User: A tyrosine on a helix of the target, a DUF86 domain-containing protein from Sulfolobaceae, anchors the site for this nanobody binder. How does the binder meet it?

Target: MVFWDNYRLVELGTKVSLEEFINNKELKEKVKRGIRGLYEDVINEVERCIGKRDEEAIWDLAKSGKISPNNIQEFLDIISMAKNIDKIDDIILYGMLVRIMEDLEELYINLKC

Starting binder: EVQLVESGGGVVQPGGSLRLSCAASGFTIRRYIMSWVRQAPGKGPEWVSSIFPHGDTTLYADSVKGRFTISRDNSKNTLYLQMNSLRPEDTALYYCAKEKPLSPGDYDYSSQGTLVTVSS

The predicted pose of the binder on its target:
């Protein structure tokens, strides 16, 4: 999957209210699939560029200025969510969609190797 | 650094109205769930209302539903709580908070609070 196809899947969740999101199983599954894909696309590129993935990579990315130190915890939370996507409460999932999209997009675009 | 600074508290008679403001700096409120929390004398914190970054989604505690309205102005990076039809039981210290990701009801940052007193 290309990054932007996965981005559009997640974006579907931001176009509806919380009630609509909670009550639409098909939409939730599309959003979750999008999040898994976005995460894999970004973390595979990070691994290709710096030789590390997941939590270890976040610390190195902050040291190198690829992400702001103020956002370290946000990225660690995104990793945790992606790894446990099927166990995440629907309200938590919905509340994080914009952060997931914007943080991962910013990293994906700014990652240069 | 991150700061949340609230204002608009005061003394008002039952049935009156107040509007609370919470100005944020050090982060952009647009991307986060923002909340109002209150703490009455001798009680623990009580969640009042939250506003989501999308979907036109706002949530309210049953005790304030229909009387309070949460809103935000992203251009001013400011959160608001319009409180109408105030009752003595609404008397509390009110503060705004940025919700901690993955932990609803836990807050990364909160303001010091502004006192609202509703008495005849």
């Amino acid at each position: 999957m290309v990054f932007w196809d996965n981005y559009r899947l997640v974006e579907l969740g931001t176009k509806v209210s919380l009630e609509e999101f909670i009550n639409n199983k098909e939409l939730k599954e599309k959003v979750k699939r999008g999040i898994r894909g976005l995460y894999e696309d970004v973390i595979n590129e990070v691994e290709r560029c710096i030789g590390k993935r997941d939590e270890e990579a976040i610390w190195d990315l902050a040291k190198s200025g690829k992400i702001s130190p103020n956002n370290i915890q946000e990225f660690l939370d995104i990793i945790s969510m992606a790894k446990n996507i099927d166990k995440i409460d629907d309200i938590i999932l919905y509340g994080m969609l914009v952060r997931i999209m914007e943080d991962l997009e910013e990293l994906y675009i700014n990652l240069k190797c | 650094e991150v700061q949340l600074v609230e204002s608009g508290g005061g003394v008002v008679q039952p049935g009156g109205s107040l509007r609370l403001s919470c100005a944020a700096s050090g982060f952009t409120i647009r991307r986060y769930i923002m909340s109002w929390v209150r703490q009455a004398p001798g009680k623990g914190p009580e969640w009042v209302s939250s506003i989501f970054p999308h979907g036109d989604t706002t949530l309210y505690a049953d005790s304030v539903k229909g009387r309070f309205t949460i809103s935000r102005d992203n251009s001013k990076n400011t959160l608001y709580l319009q409180m109408n039809s105030l009752r003595p039981e609404d008397t509390a210290l009110y503060y705004c908070a940025k919700e901690k990701p993955l932990s609803p009801g836990d807050y990364d940052y909160s303001s010091q609070g502004t006192l609202v007193t509703v008495s005849s």

Reply: All structures and outcomes here are computed, not measured. Numbering runs sequentially along each chain, without an antibody scheme.

The tyrosine is target Tyr94, surrounded by binder Phe52, His54 and Thr57 from the second binding loop. In the first loop, binder Arg30 and Arg31 face an acidic patch of target Glu74, Glu102 and Asp103. The third loop lies near target Ile92 and Met96.

User: How do isoleucine in place of binder His54 and valine in place of Thr57 alter the interaction?

Reply: It is predicted to diminish, so the starting design stays. Both original residues hydrogen-bond to target Tyr94, which the new side chains cannot do. That may be the cost, but the mutant has no reliable pose to inspect.

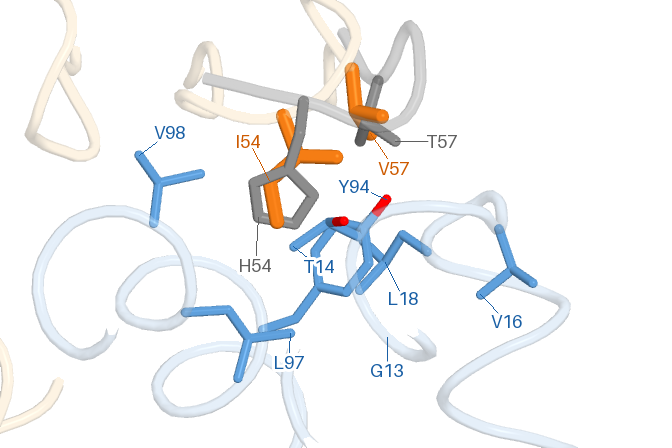
Isoleucine and valine at binder positions 54 and 57 near target Tyr94, with old side chains gray, new ones orange and target residues blue. Only one of the repeated predictions is pictured each time, with dashes for its possible hydrogen bonds; the text follows the consensus of the predictions, so the two can differ.

User: Would lysine in place of binder Arg31 and valine in place of Tyr32 tighten or loosen the grip?

Reply: Loosen it, by prediction. Arg31 forms salt bridges across the acidic patch, while Tyr32 hydrogen-bonds to target Glu74 and rests against target Arg99. Lysine keeps the charge and valine lacks the ring and hydroxyl, but their placement is too uncertain to say what survives.

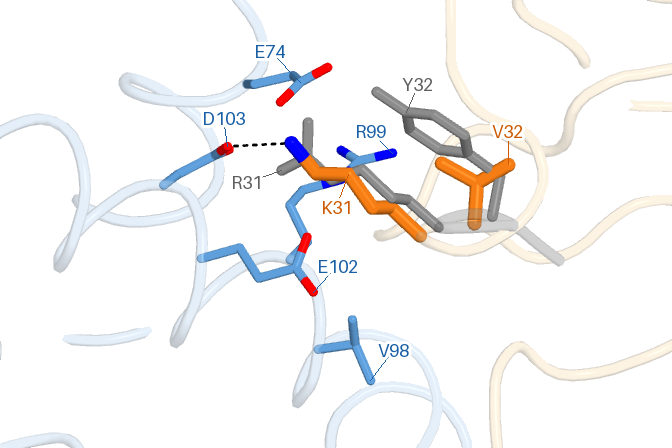
Lysine and valine at binder positions 31 and 32, with target Glu74, Arg99 and Glu102.

User: Does the mutant with glutamine in place of binder His54 and serine in place of Thr57 show enhanced affinity?

Reply: Yes, predicted affinity is enhanced, and this becomes the running best. Gln54 keeps the hydrogen bond to target Tyr94's backbone, and Ser57 still bonds to that tyrosine and to target Leu18's backbone. Some packing and histidine's bond to the tyrosine side chain disappear, so the contacts leave the gain unexplained.

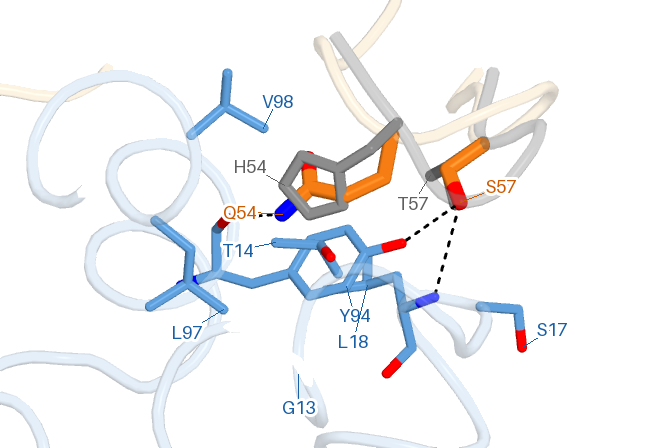
Glutamine and serine at binder positions 54 and 57, with target Thr14, Leu18 and Tyr94.

User: How does the interaction change with phenylalanine in place of binder Gln54, proline in place of Gly55 and leucine in place of Pro104?

Reply: It is diminished in the model. Phe54 only grazes the target and loses the bond to target Tyr94's backbone. Pro55 gains contact with target Thr14, and Leu104 with target Ile91, but the added packing apparently does not compensate.

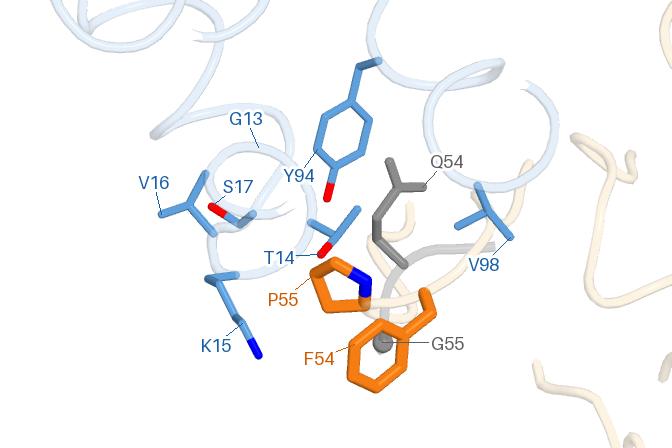
Phenylalanine and proline at binder positions 54 and 55, with target Thr14, Tyr94 and Val98.

User: Would asparagine in place of binder Gly55 and arginine in place of Lys100 tighten or loosen the grip?

Reply: Tighten it, as modelled, and both are carried forward. Where glycine has no lasting contact, Asn55 hydrogen-bonds to the backbone of target Thr14 and Val16. Position 100 has no steady partner before or after, so the amide is the likelier contributor, though it is not tested alone.

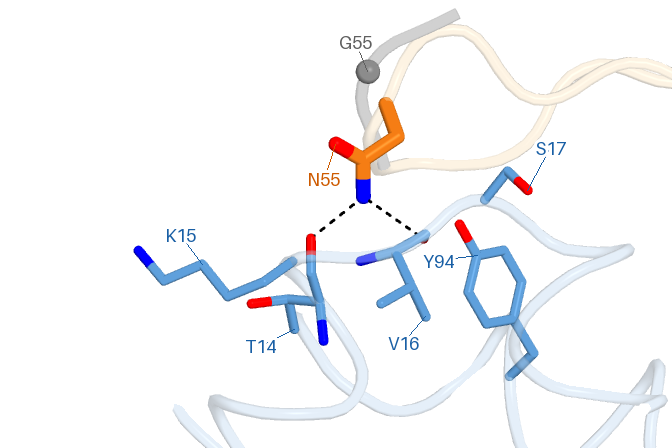
Asparagine in place of binder Gly55, with target Thr14 and Val16.

User: Is affinity enhanced with asparagine in place of binder Arg31, phenylalanine in place of Tyr32 and aspartate in place of Asn55?

Reply: No, predicted affinity is greatly diminished. The mutations remove a positive charge facing the acidic patch, the hydroxyl facing target Glu74 and an amide donor facing the target backbone. Any could matter, and no dependable pose emerges to distinguish them.

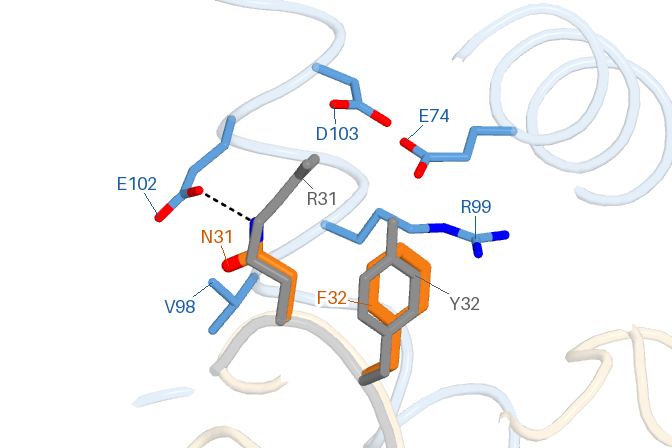
Asparagine and phenylalanine at binder positions 31 and 32, with target Glu74, Glu102 and Asp103.

User: State how tyrosine in place of binder Phe52 and isoleucine in place of Leu59 alter the interaction.

Reply: The computed interaction is diminished. Both original residues sit against target Leu18 and Ile91. Neither replacement reaches Ile91, and Ile59 only brushes Leu18. Binder Arg31 and Asn55 also lose contacts. This hydrophobic patch seems sensitive to shape, even with conservative mutations.

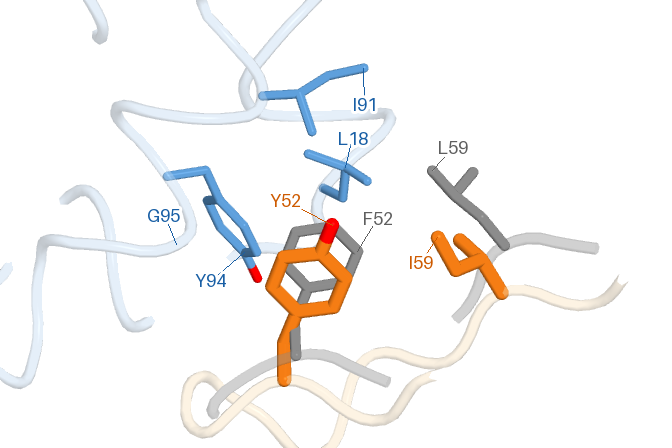
Tyrosine and isoleucine at binder positions 52 and 59, with target Leu18 and Ile91.

User: Would tyrosine in place of binder Arg31 and aspartate in place of Gln54 tighten or loosen the grip?

Reply: Loosen it sharply, by prediction. Tyr31 lies against target Val98 and Glu102 but cannot form arginine's salt bridges. Asp54 stays beside target Tyr94, yet binder Asn55 loses its bonds to the target backbone and binder Arg30 its salt bridge. The damage appears spread over both loops.

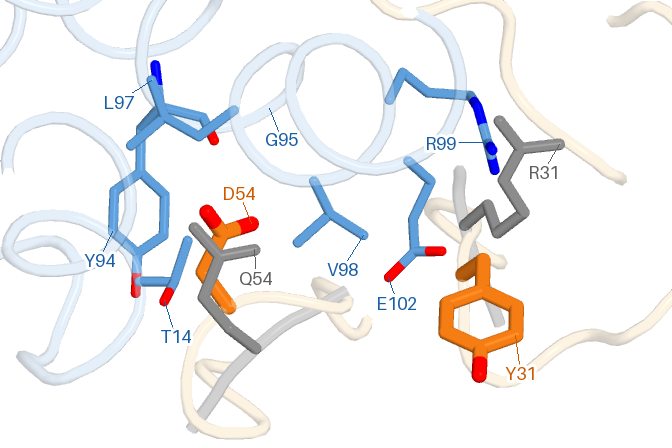
Aspartate and tyrosine at binder positions 54 and 31, with target Tyr94, Val98 and Glu102.

User: Does the mutant with histidine in place of binder Gln54 and isoleucine in place of Leu102 show enhanced affinity?

Reply: No, it is expected to bind far more weakly. His54 touches target Thr14 and Val98 but lacks glutamine's bond to target Tyr94's backbone. Ile102 trades scattered light contacts for packing against target Asp77 and Met96. Histidine does make that backbone bond in the starting design, so its surroundings probably matter.

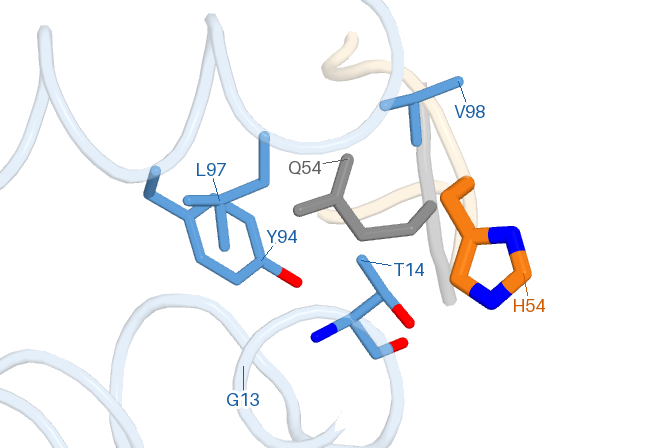
Histidine in place of binder Gln54, with target Thr14, Tyr94 and Val98.

User: What do leucine in place of binder Pro53 and asparagine in place of Ser57 do to the interaction?

Reply: They greatly diminish it in the prediction. Pro53 rests on target Val98, and Ser57 links target Leu18 and Tyr94. Losing proline's rigidity or crowding the serine's space could disturb the loop, but without a trustworthy pose that is conjecture.

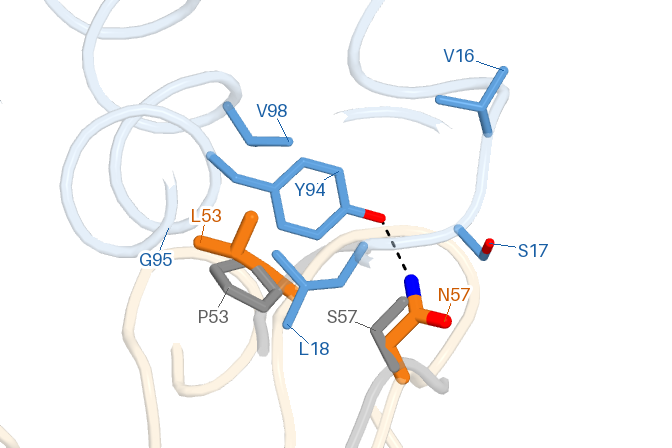
Asparagine and leucine at binder positions 57 and 53, with target Leu18, Tyr94 and Val98.

User: Would histidine in place of binder Arg31 and lysine in place of Pro101 tighten or loosen the grip?

Reply: Loosen it greatly, as computed. His31 offers target Glu74 and Glu102 hydrogen bonds instead of salt bridges. Lys101 gives up proline's packing against target Met96 and Arg99 and merely skims target Ile92. The second loop loses contacts too, and neither mutation can be singled out.

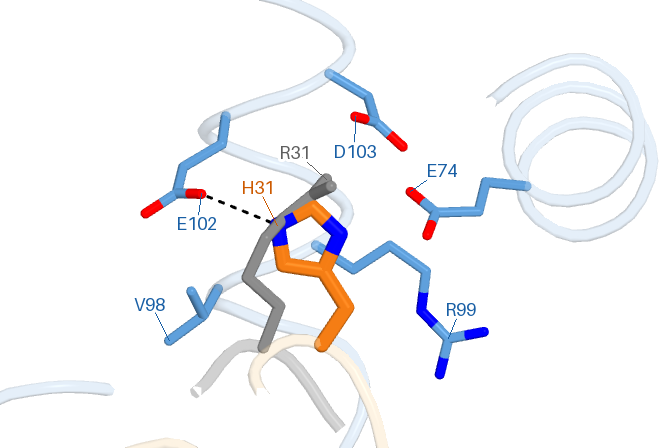
Histidine in place of binder Arg31, with target Glu74, Arg99 and Glu102.

User: With glycine in place of binder Arg31 and aspartate in place of Ser57, is affinity enhanced over the running best?

Reply: No, predicted affinity is comparable, and the running best stays. Gly31 loses the salt bridges, though its backbone bonds to target Arg99. Asp57 keeps serine's hydrogen bonds and adds contact with target Ser17. One mutation may offset the other, or those salt bridges may matter less than they appear to.

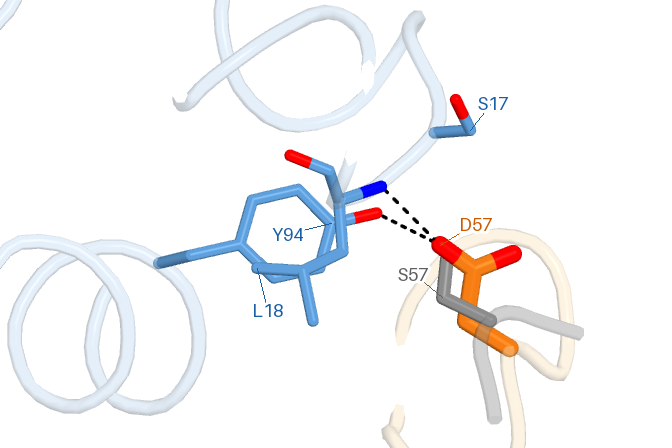
Aspartate in place of binder Ser57, with target Ser17, Leu18 and Tyr94.

User: How is the interaction altered by histidine in place of binder Gln54, phenylalanine in place of Pro104 and phenylalanine in place of Tyr107?

Reply: It is predicted to diminish. His54 adds packing against target Leu97 and Val98 but again misses the bond to target Tyr94's backbone. Phe104 meets target Ile92 more lightly than proline does, and position 107 stays out of steady contact. Either loss could contribute.

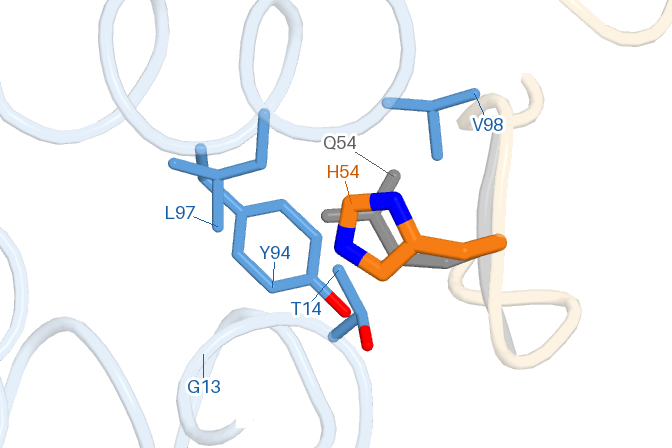
Histidine in place of binder Gln54, with target Tyr94, Leu97 and Val98.

User: Would tyrosine in place of binder Arg30 and leucine in place of Tyr32 tighten or loosen the grip?

Reply: Loosen it, the model suggests. Tyr30 replaces the salt bridge to target Glu102 with a hydrogen bond and packing. Leu32 still touches target Arg99 but loses target Glu74. Both plausibly suit the acidic patch less well.

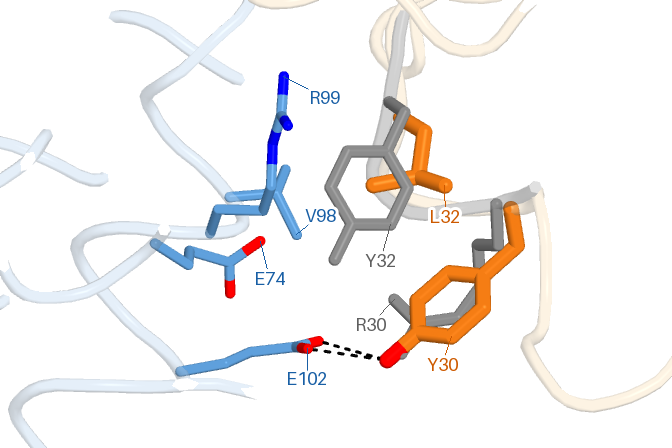
Leucine and tyrosine at binder positions 32 and 30, with target Glu74, Arg99 and Glu102.

User: Does tyrosine in place of binder Arg30 enhance affinity when paired with methionine in place of Gln54?

Reply: No, computed affinity falls steeply. The salt bridge to target Glu102 again becomes a hydrogen bond. Met54 touches target Thr14 and Val98 but loses target Tyr94, suggesting that a similar length cannot stand in for glutamine's amide.

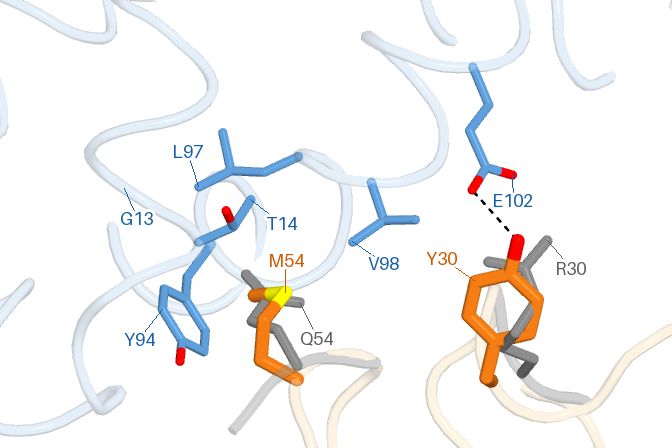
Methionine and tyrosine at binder positions 54 and 30, with target Thr14, Tyr94 and Glu102.

User: State how threonine in place of binder Ile33 and leucine in place of Gly105 alter the interaction.

Reply: The predicted interaction is enhanced, and both join the running best. Ile33 rests against target Gly95, whereas Thr33 only brushes it and target Arg99. Position 105 has no lasting contact either way. Binder Leu102 settles against target Ser80, but the contacts offer no clear explanation.

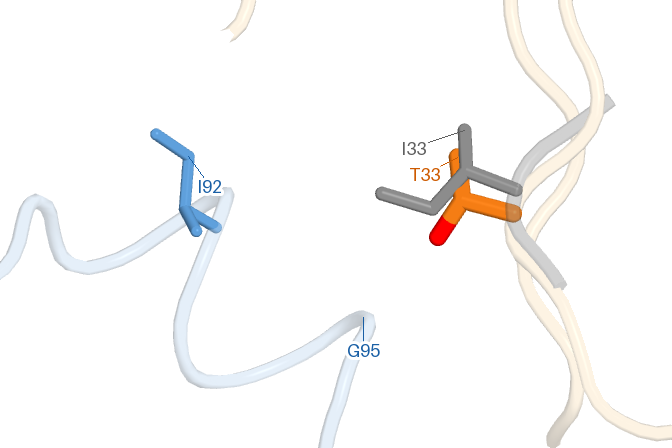
Threonine in place of binder Ile33, with target Ile92 and Gly95.

User: Would tryptophan in place of binder Phe52, threonine in place of Ser57 and arginine in place of Leu102 tighten or loosen the grip?

Reply: Loosen it, by prediction. Trp52 loses target Gly95, Thr57 loses the bond to target Leu18's backbone, and Arg102 leaves target Ser80 and Met81. Each replacement is larger, so a poorer fit is plausible.

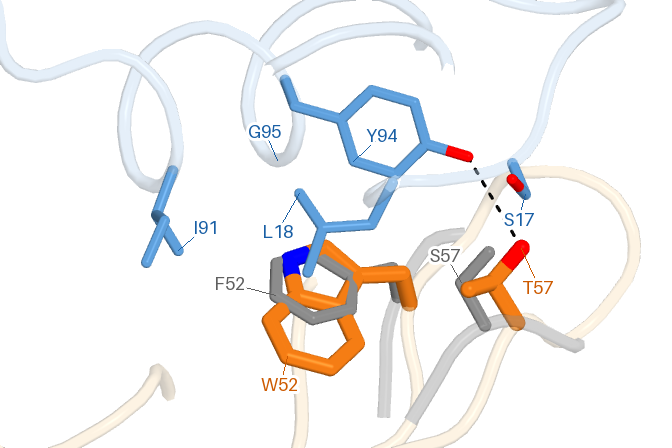
Tryptophan and threonine at binder positions 52 and 57, with target Leu18, Tyr94 and Gly95.

User: Does the mutant with arginine in place of binder Thr28, phenylalanine in place of Ile29 and glycine in place of Asp56 show enhanced affinity?

Reply: Yes, modelled affinity is enhanced, and all three are kept. Thr28 has no steady partner, but Arg28 lies against target Asn71 and forms salt bridges with target Glu74, Asp103 and Glu106. Binder Arg31 also reaches that last glutamate. Better charge pairing probably outweighs some lost second-loop hydrogen bonds, although Phe29 and Gly56, which make no lasting contact, could help indirectly.

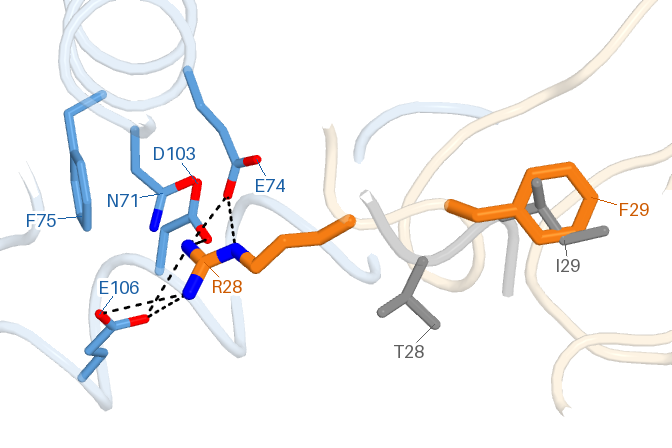
Arginine and phenylalanine at binder positions 28 and 29, with target Asn71, Glu74, Asp103 and Glu106.

User: Which design is best overall?

Reply: That mutant, which is predicted to bind far better than the start. It carries Arg28, Phe29, Thr33, Gln54, Asn55, Gly56, Ser57, Arg100 and Leu105, and its interface is modelled with confidence.

Final binder: EVQLVESGGGVVQPGGSLRLSCAASGFRFRRYTMSWVRQAPGKGPEWVSSIFPQNGSTLYADSVKGRFTISRDNSKNTLYLQMNSLRPEDTALYYCAKERPLSPLDYDYSSQGTLVTVSS

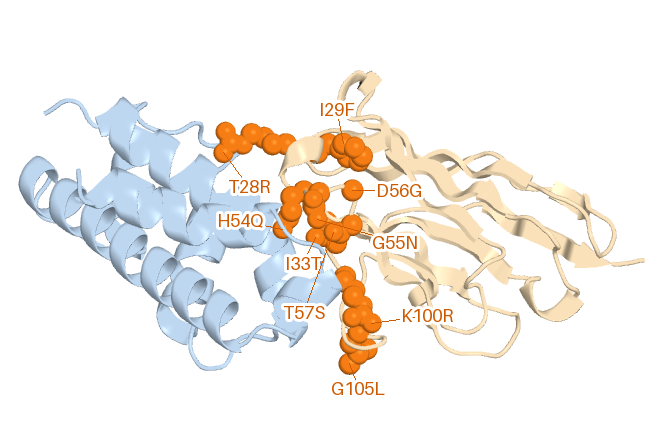
The final complex, with the target pale blue, the binder pale orange and side chains that differ from the start as orange spheres.

User: What does this target want from a binder?

Reply: The predictions favor arginines at binder positions 28, 30 and 31 facing the acidic patch, with binder Tyr32 bonding to target Glu74. Around target Tyr94 and the neighboring backbone, they favor modestly sized polar side chains: binder Gln54, Asn55 and Ser57. Binder Phe52, Pro53 and Leu59 supply the hydrophobic fit against target Leu18, Ile91 and Val98.

The mutations come in groups, so each preference is an inference, and binder Arg31 is dispensable in at least one pairing. With that caution, the predictions argue against hydrophobic replacements at binder position 54, larger rings at 52, losing the tyrosine at 32 and trading away the positive charge at 30.